# A nanobody against a Myxococcota isoprenyl transferase

The surface covered by the binder combined helices, neighbouring strands and the loops around them, on an isoprenyl transferase from Myxococcota (the sequence may represent a single domain). All structures and binding outcomes here were computed rather than measured, and may be mistaken.

Target sequence: MNERTLPRHIAIILDGNGRWATSRGLPRTKGHESGVHKVRLAARACHERKIPVLTVYAFSAANWSRPAEEVDNLMRICREFAEDAHDELVSRGVRVVVVGDIDDEVPTATRKATERLIADTAGGTSMTLALALNYGGRRDMVNAMRAVAAQARAGLLLPEDIDPVSVRRFLSTSELPDADLVIRTGGEQRLSDFLPFEAAFAELFFTETLWPDFSEATLDDALAFYARRQRRFGRTDEQVGRTATTAEIGSI

Starting nanobody sequence: QVQLVESGGGLVQAGGSLRLSCAASGIIISEYIMAWYRQDPGKQRALVARILTSGSTYYDDSVKGRFTISRDNAKNTVHLQMNSLKPEDTAVYYCNAQSYRSAANYWGQGTQVTVSS

Computed backbone of the complex, before any changes:
Amino acid sequence: MNERTLPRHIAIILDGNGRWATSRGLPRTKGHESGVHKVRLAARACHERKIPVLTVYAFSAANWSRPAEEVDNLMRICREFAEDAHDELVSRGVRVVVVGDIDDEVPTATRKATERLIADTAGGTSMTLALALNYGGRRDMVNAMRAVAAQARAGLLLPEDIDPVSVRRFLSTSELPDADLVIRTGGEQRLSDFLPFEAAFAELFFTETLWPDFSEATLDDALAFYARRQRRFGRTDEQVGRTATTAEIGSI
Amino acid sequence: QVQLVESGGGLVQAGGSLRLSCAASGIIISEYIMAWYRQDPGKQRALVARILTSGSTYYDDSVKGRFTISRDNAKNTVHLQMNSLKPEDTAVYYCNAQSYRSAANYWGQGTQVTVSS
């Protein structure tokens, strides 16, 4: 698969940990523990395939409504990921960023480990790994809308100049390209507040595979799906362009 | 619009000192991980020094005891005091600001430091 058919930005919703555990007679927290290894696998697999950006939905703002023990375990797992993956991410030149309200409600130990990982990887140029921690897409959009309104009130932005580019500057994802491919494991077929602005034109790959069962084959299936969608659209453009001229690609 | 503007580079004899400054606009530097990197021709940028939002500092081993990173929050400026300079310190020095709570990452244009033997 050539680089022209590869997505620049893959975003993954990590679902199915609970069902993975209960299908094995285990507590749901064991599913989350099993699933954390797959975040590292996904990052490595994307890096090896030269995918420039991977975003993972590590902890949604809605997850605070779960039982306190489960929330505490999720926060511990986030901290342990930041500690355990550190050397590999540094050595591969992967830049780690966080999107979300990490200052709010996230335990101090998890914030410190995450800040250290961000700092130690900030010079990386081979790939960006974005961790959506305490993330809510609609909340991020509201925050961006407030920032745009403040700019307009200060005379720094005219209302008629507001467009998707100017709004994007105020999203927590401002320095990332839009998502090209959204993968959701676990069988559900919805975004669950994940990147609603950034995924507006994304291909959506939904799989029954539970997150702890995620593999390179799962990623390759999603990439094949994405490439088929791009070639199909390209052939449609070529067919219209072939009606006009057979030598032109993308001509309409 | 975010800008990071480096200054204070130049030519200096070995054993001398320089003070680099990075003036930031469009961000509040106390909310960012601020760093200095340097780049030799044909090489990747290498971390020189970093100051976390907490104020904790980190230095590459090659500059420990000779270089000091600091920030002046009132002037929104980060500094790199470079003492006991060696010819090996010759490089372009870049200021970097990385958010710890968003994907925001900014770089300055760089300032040349040349240490003559």
């Amino acid at each position: 698969m050539n680089e022209r058919t590869l997505p620049r930005h893959i975003a993954i919703i990590l679902d199915g940990n609970g069902r993975w555990a209960t299908s094995r007679g285990l507590p749901r927290t064991k599913g989350h523990e099993s699933g954390v290894h797959k975040v590292r696998l996904a990052a490595r697999a994307c890096h090896e395939r030269k995918i420039p950006v991977l975003t993972v939905y590590a902890f949604s703002a809605a997850n605070w409504s779960r039982p306190a023990e489960e929330v505490d375990n999720l926060m511990r797992i986030c901290r342990e990921f930041a500690e355990d993956a550190h050397d590999e991410l540094v050595s591969r030149g992967v830049r780690v960023v966080v999107v979300g309200d990490i200052d709010d409600e996230v335990p101090t130990a998890t914030r410190k480990a995450t800040e250290r990982l961000i700092a130690d990887t900030a010079g990386g140029t081979s790939m960006t790994l974005a961790l959506a921690l305490n993330y809510g897409g609609r909340r991020d959009m509201v925050n961006a809308m407030r920032a745009v309104a403040a700019q307009a009130r200060a005379g720094l932005l005219l209302p008629e100049d507001i467009d998707p580019v100017s709004v994007r500057r105020f999203l927590s994802t401002s320095e990332l390209p839009d998502a090209d491919l959204v993968i959701r494991t676990g069988g559900e077929q919805r975004l669950s507040d994940f990147l609603p602005f950034e995924a507006a034109f994304a291909e959506l790959f939904f799989t029954e595979t539970l997150w702890p069962d995620f593999s390179e084959a799962t990623l390759d299936d999603a990439l094949a799906f994405y490439a088929r969608r791009q070639r199909r659209f390209g052939r449609t453009d070529e067919q219209v362009g072939r009606t006009a001229t057979t030598a032109e690609i993308g001509s309409i | 619009q975010v800008q990071l503007v480096e200054s204070g580079g130049g030519l200096v004899q070995a054993g001398g000192s320089l003070r680099l400054s990075c003036a930031a606009s469009g961000i509040i530097i106390s909310e960012y991980i601020m760093a200095w990197y340097r780049q030799d021709p044909g090489k990747q940028r290498a971390l020189v020094a970093r100051i976390l939002t907490s104020g904790s500092t980190y230095y590459d081993d090659s500059v420990k005891g000779r270089f000091t990173i600091s920030r002046d929050n009132a002037k929104n400026t980060v500094h790199l005091q470079m003492n006991s300079l060696k010819p090996e310190d010759t490089a372009v020095y870049y200021c970097n600001a990385q958010s710890y709570r968003s994907a925001a990452n900014y770089w300055g244009q760089g300032t040349q430091v040349t240490v003559s033997s």

Residues were numbered sequentially along each chain, without an antibody numbering scheme. The 117-residue starting nanobody, which could not be placed reliably on the target, served as the first working design.

## The CDR3 loop

In round 1, p.Ala104Arg was compared with the working design, and its predicted binding was judged worse. The mutation put a long, positive side chain in CDR3, but neither version docked convincingly, so no contacts could explain the difference. Ala104 stayed.

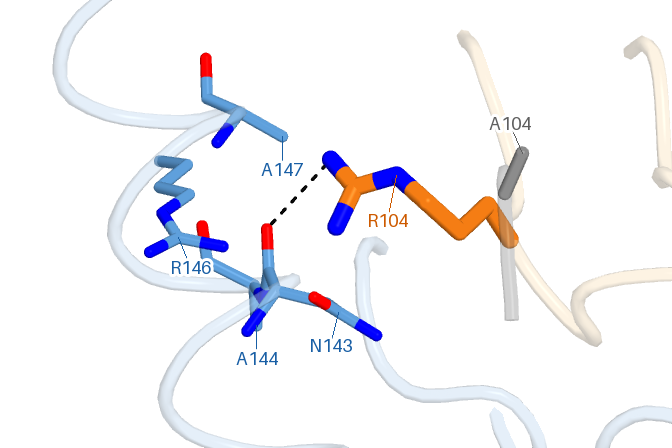
The p.Ala104Arg site near target Asn143, Ala144, Arg146 and Ala147, with the old binder laid onto the new pose; close-ups show the old side chain gray, the new one orange and target residues blue. Dashes in these pictures mark polar contacts in a single prediction; only those that persist from model to model count as bonds in the text.

Round 2's p.Tyr100Phe/p.Asn105Gly won on predicted affinity by a wide margin. A well-defined complex appeared, with binder Phe100 resting against target Ile102, Arg111, Glu115 and Ile118, and binder Gly105 only grazing target Arg95 and Glu175. Shedding a hydroxyl may have suited the ring to those side chains' nonpolar parts, and glycine may have let CDR3 bend, but their effects could not be separated. Both mutations entered the working design.

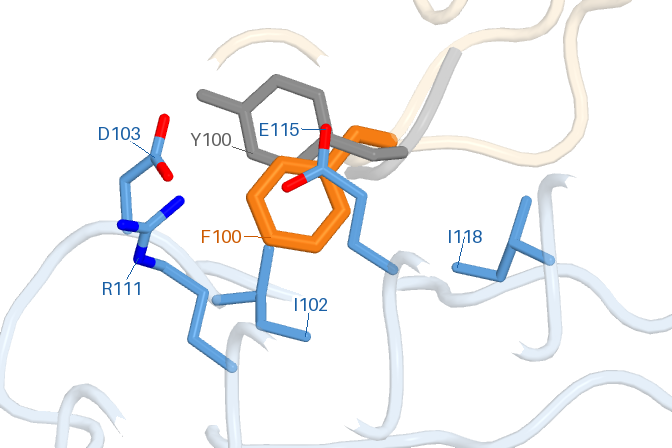
The p.Tyr100Phe site among target Ile102, Asp103, Arg111, Glu115 and Ile118.

With p.Arg101Leu/p.Tyr106Gly in round 3, the computed strength of binding shrank sharply. Binder Arg101 had formed a salt bridge with target Asp103, while binder Tyr106 had brushed target Glu175. The variant had no dependable placement and was dropped. Losing either the charge or the ring's support of CDR3 could have been responsible.

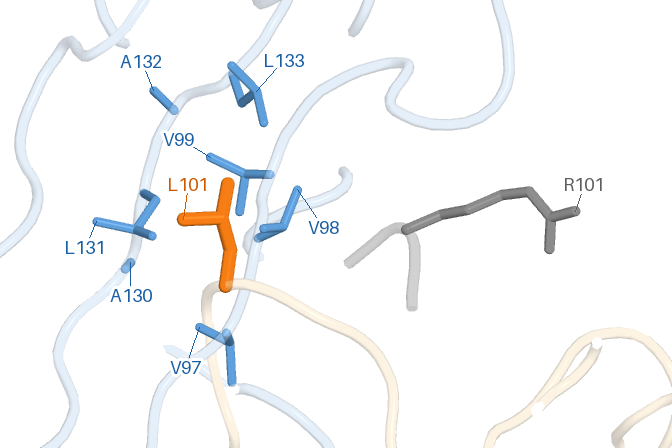
The p.Arg101Leu variant laid onto the earlier design's pose, near target Val97, Val98, Val99 and Leu131.

## CDR2 and the target helix

When p.Leu52Ile was applied in round 4, predicted binding went down steeply. Binder Leu52 had leaned on target Glu115, whereas the isoleucine variant docked uncertainly. The two residues are equally large, but isoleucine branches closer to the backbone, which suggested that shape mattered here. Leucine was retained.

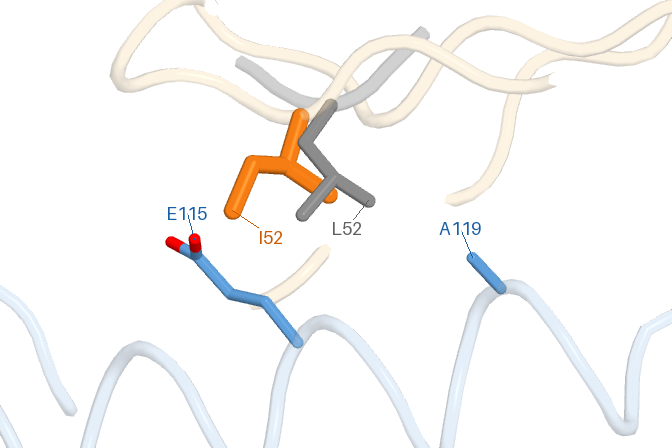
The p.Leu52Ile site beside target Glu115 and Ala119.

In round 5, the modelled binding of p.Arg50Lys was judged far worse than the working design's. Binder Arg50 had lain against target Ala119 and formed a salt bridge with Asp120, despite the like charge of nearby target Arg116. Lysine preserved the charge, yet the complex became uncertain. Arginine's reach and broad hydrogen-bonding group were probably needed, and it stayed.

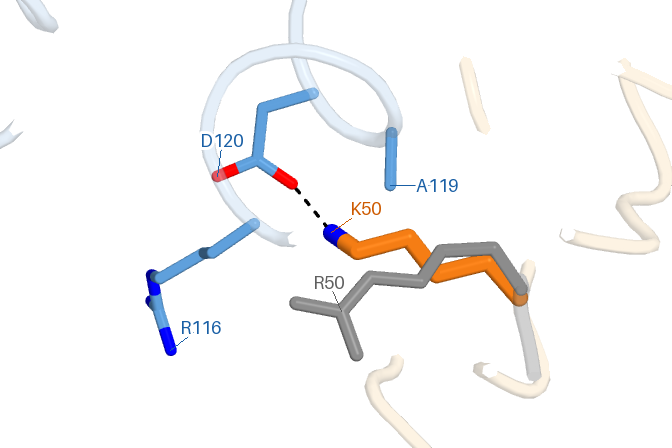
The p.Arg50Lys site facing target Arg116, Ala119 and Asp120.

## CDR3 beside the target's strands

Against the working design, round 6's p.Gln98Ile lost heavily on predicted affinity. Binder Gln98 had hydrogen-bonded to target Arg95 while fitting against Ile118 and Ala122. Isoleucine, branched and unable to make that bond, left no trustworthy arrangement and was rejected. The site seemed to favor a slender side chain with a polar tip.

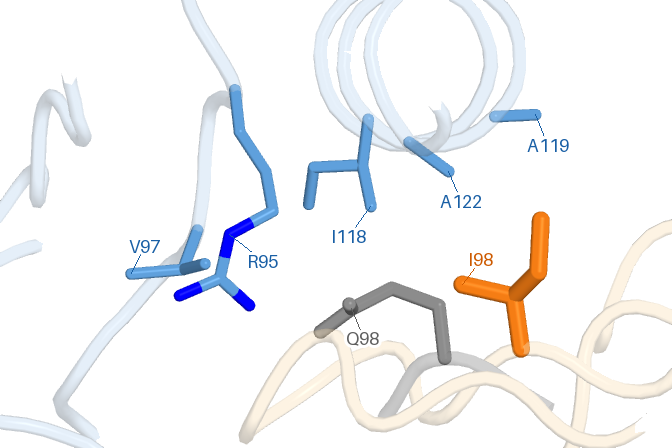
The p.Gln98Ile site near target Arg95, Val97, Ile118 and Ala122.

For p.Ser102Gly in round 7, the expected strength of binding fell a long way. Binder Ser102 had made a backbone-to-backbone hydrogen bond with target Val98 and nestled against Ser172. Glycine could in principle make the same bond, but the variant found no clear placement, perhaps because the loop became too flexible. Serine remained.

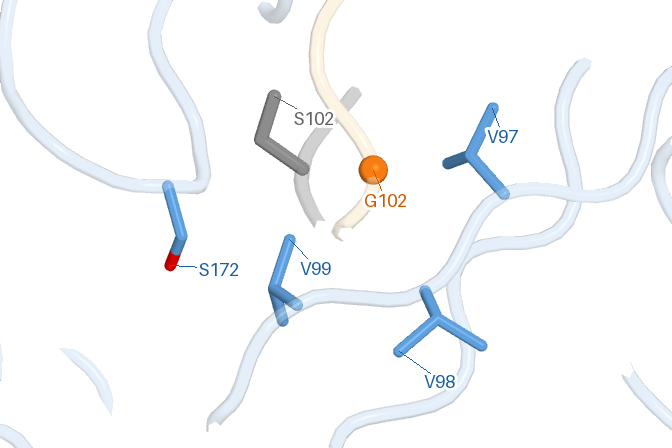
The p.Ser102Gly variant laid onto the earlier design's pose, beside target Val97, Val98, Val99 and Ser172.

With p.Ser102Glu applied in round 8, modelled binding went down greatly. The same contacts with target Val98 and Ser172 gave way to an unresolved complex, and the mutation was discarded. Glutamate may have been too large or too charged for so close an approach. Together with the glycine result, this suggested a need for a small side chain that still restrained the backbone.

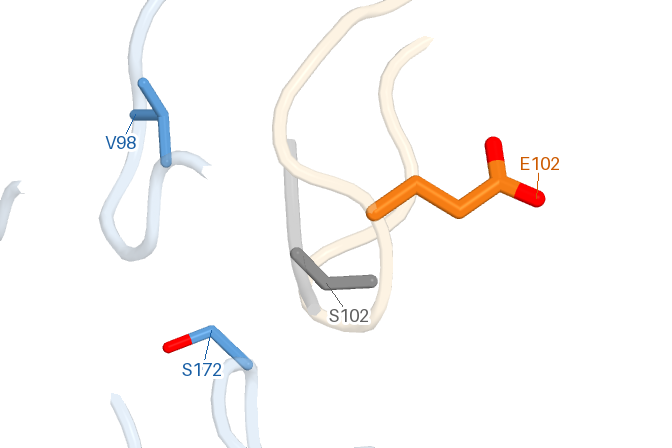
The p.Ser102Glu site next to target Val98 and Ser172.

## CDR2 and CDR1 along the helix

In round 9, p.Ser54Asp was set against the working design, and its predicted binding was judged far better. Binder Ser54 had skimmed target Glu115, whereas Asp54 lightly contacted target Lys112. Elsewhere, the binder's framework Tyr37 gained hydrogen bonds to the backbone of target Ala119 and Ala122, and settled against Ala122. Attraction to the lysine may have helped seat the nanobody, although that light contact alone hardly explained so large a gain. Asp54 was carried forward.

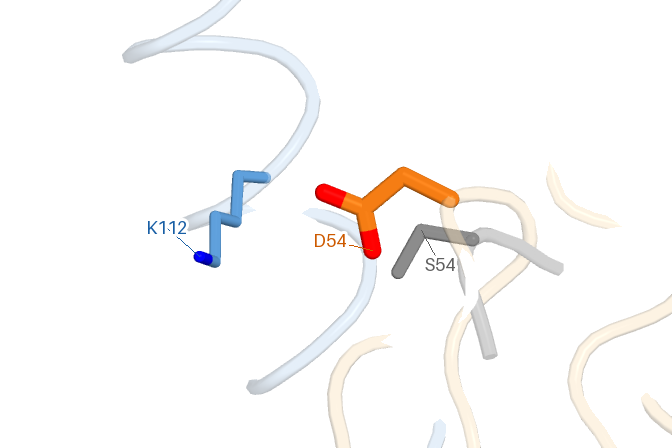
The p.Ser54Asp site near target Lys112.

Round 10's p.Ile33Thr lost to the working design on computed affinity. In CDR1, Ile33 had covered target Glu115, Ile118 and Ala119. Threonine hydrogen-bonded to Glu115 and still met Ala119, but no longer reached Ile118, and binder Tyr37 lost its new contacts. The added bond apparently did not repay the lost nonpolar fit, so isoleucine stayed.

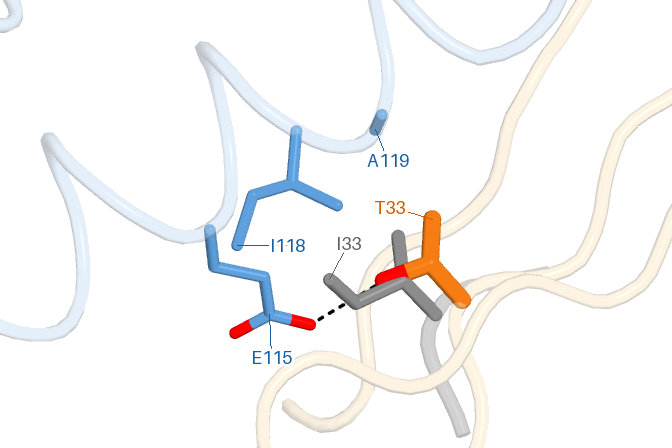
The p.Ile33Thr site against target Glu115, Ile118 and Ala119.

## CDR3 and the loop around target Ser172

For p.Ala104Arg, tried again in round 11, the predicted strength of binding grew. Binder Ala104 had made only glancing contact with target Arg95 and Glu175. Arginine hydrogen-bonded to the backbone of target Arg169, Phe170 and Leu171 and to Ser174, and lay along Glu175. Its several hydrogen-bond donors suited the backbone carbonyls at a helix end. The contrast with round 1 suggested that it helped only once CDR3 was positioned to reach them. Arg104 joined the working design.

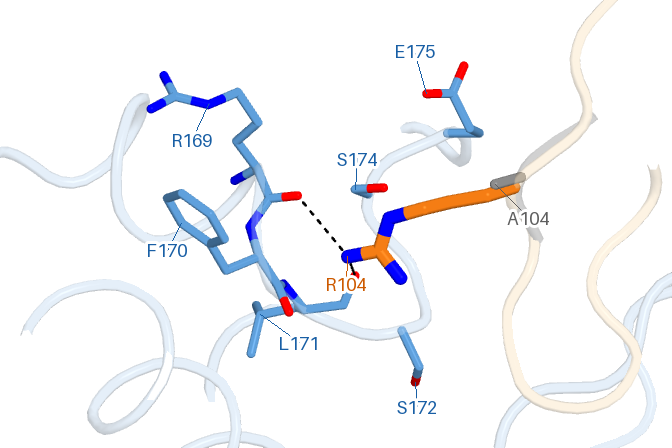
The p.Ala104Arg site among target Arg169, Phe170, Leu171, Ser174 and Glu175.

When p.Asp54Ser/p.Ser102Glu was applied in round 12, expected binding dropped sharply. In the working design, binder Asp54 by now formed a salt bridge with target Lys112, and binder Ser102 still held target Val98 and Ser172. The variant could not be docked with any certainty and was set aside. Each substitution had been the less favored option earlier, so both may have contributed.

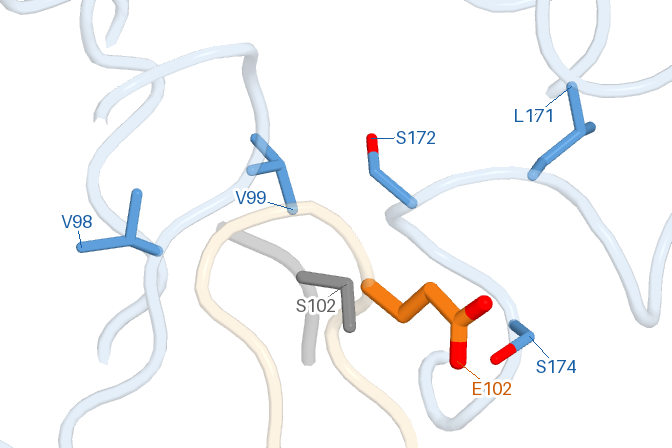
The p.Ser102Glu site near target Val98, Val99, Leu171, Ser172 and Ser174.

In round 13, the computed binding of p.Ala103Leu was judged far worse. Binder Ala103 had tucked against target Val97 and Leu176, with its backbone hydrogen-bonded to target Arg95 and to the backbone of Ser172. Leucine left the docking unsettled. Although the neighbours were hydrophobic, there was probably too little room for it, and alanine was kept.

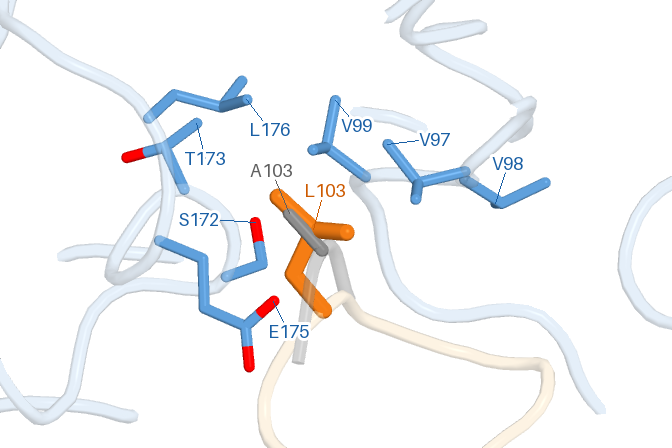
The p.Ala103Leu site beside target Val97, Ser172, Glu175 and Leu176.

## Across the three CDRs

Against the working design, round 14's p.Tyr58Gly won on predicted affinity. Neither residue at this CDR2 position made lasting contact with the target. Binder Arg50 gained close contact with target Asp120, while the salt bridges from binder Asp54 to target Lys112 and from binder Arg101 to target Asp103 disappeared. Removing the ring may have let Arg50 settle, but the contacts did not clearly explain the gain. Gly58 was adopted.

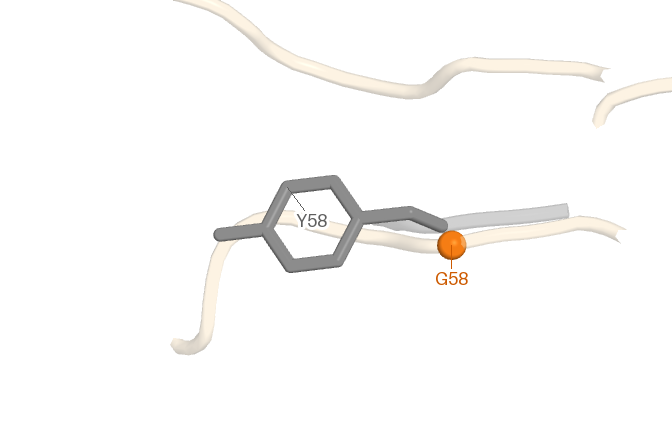
The p.Tyr58Gly site, with no target residue close enough to be drawn.

With p.Phe100Trp in round 15, the modelled strength of binding persisted at about the same level. Binder Trp100 kept phenylalanine's contacts with target Ile102, Arg111 and Glu115, and also reached Asp103. Binder Gln98 gained a hydrogen bond to target Arg95, as did the backbone of binder Gly105 to target Glu175. The site apparently tolerated a larger ring without rewarding it, and Phe100 stayed.

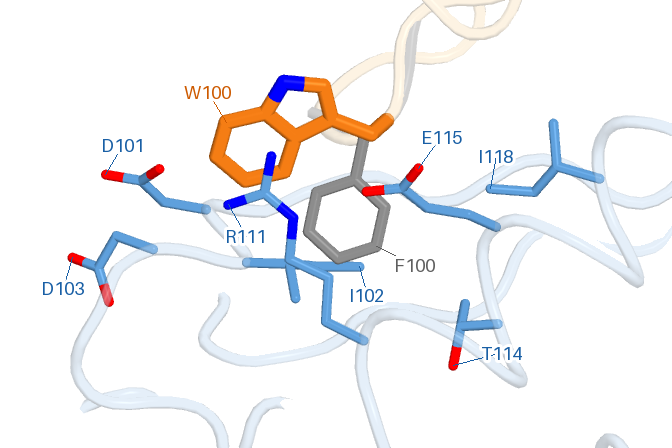
The p.Phe100Trp site among target Ile102, Asp103, Arg111 and Glu115.

When p.Ile33Asn/p.Arg101His was applied in round 16, predicted binding went far down. Binder Asn33 hydrogen-bonded to the backbone of target Glu115 and kept contact with Glu115 and Ala119, but lost isoleucine's contact with Ile118. Binder Arg101 had bonded backbone to backbone with target Gly100, whereas histidine only skirted that region. Binder Leu52 gained contact with target Arg116 and binder Asp54 recovered its salt bridge, but binder Tyr37 and Arg50 both lost contacts around target Asp120. The loss could not be assigned to either mutation alone, and neither was kept.

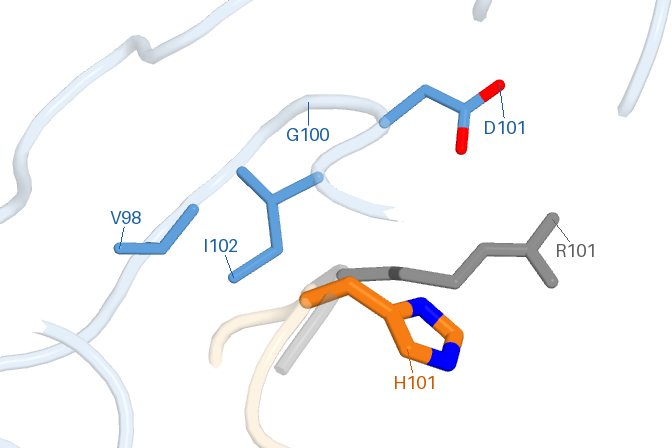
The p.Arg101His site near target Val98, Gly100, Asp101 and Ile102.

## The assembled interface

The best design overall came from round 14 and carried p.Ser54Asp/p.Tyr58Gly/p.Tyr100Phe/p.Ala104Arg/p.Asn105Gly. It was predicted to bind far better than the starting nanobody, through a confidently modelled interface.

Final nanobody sequence: QVQLVESGGGLVQAGGSLRLSCAASGIIISEYIMAWYRQDPGKQRALVARILTDGSTGYDDSVKGRFTISRDNAKNTVHLQMNSLKPEDTAVYYCNAQSFRSARGYWGQGTQVTVSS

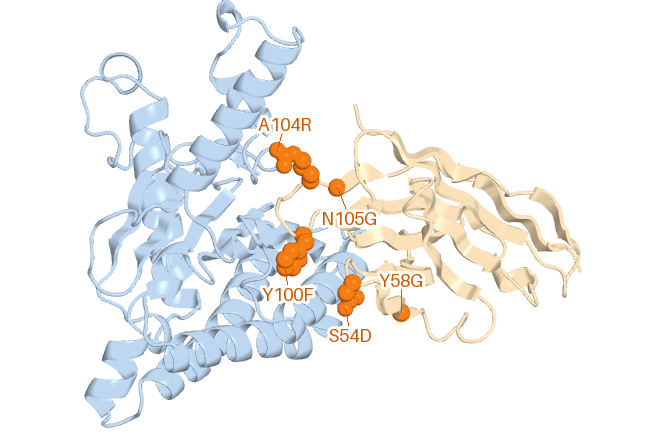
The whole final complex, with the target pale blue, the binder pale orange and side chains that differ from the start as orange spheres.

Along the target helix from Arg111 to Ala122, the predictions favored closely fitted nonpolar side chains on the binder: isoleucine at 33, leucine at 52 and phenylalanine or tryptophan at 100. Polar binder residues surrounded them, with Arg50 paired to target Asp120, Asp54 near target Lys112, and Gln98 against target Ile118 and Ala122. Binder Thr53, never varied, hydrogen-bonded to target Arg111 and Glu115. The framework Tyr37, Leu47 and Trp107, also untested, covered the helix end.

At the neighbouring strand and loops, the predictions favored a CDR3 that approached backbone first. Binder Arg101, Ser102 and Ala103 bonded to the main chain of target Gly100, Val98 and Ser172, respectively. Positions 102 and 103 suited small side chains, while 104, once the loop was seated, suited a long hydrogen-bond donor. Glycine was preferred to tyrosine at binder position 58, and was carried at 105 without being tested alone.

The predictions argued against a smaller, polar residue at binder position 33, glycine or glutamate at 102, leucine at 103 and isoleucine at 98. Even lysine at 50 and isoleucine at 52, both conservative substitutions, were strongly disfavored. Replacing Arg101 fared poorly too, though only ever alongside another mutation. Overall, the modelled surface favored precise side-chain shape and backbone pairing over added bulk.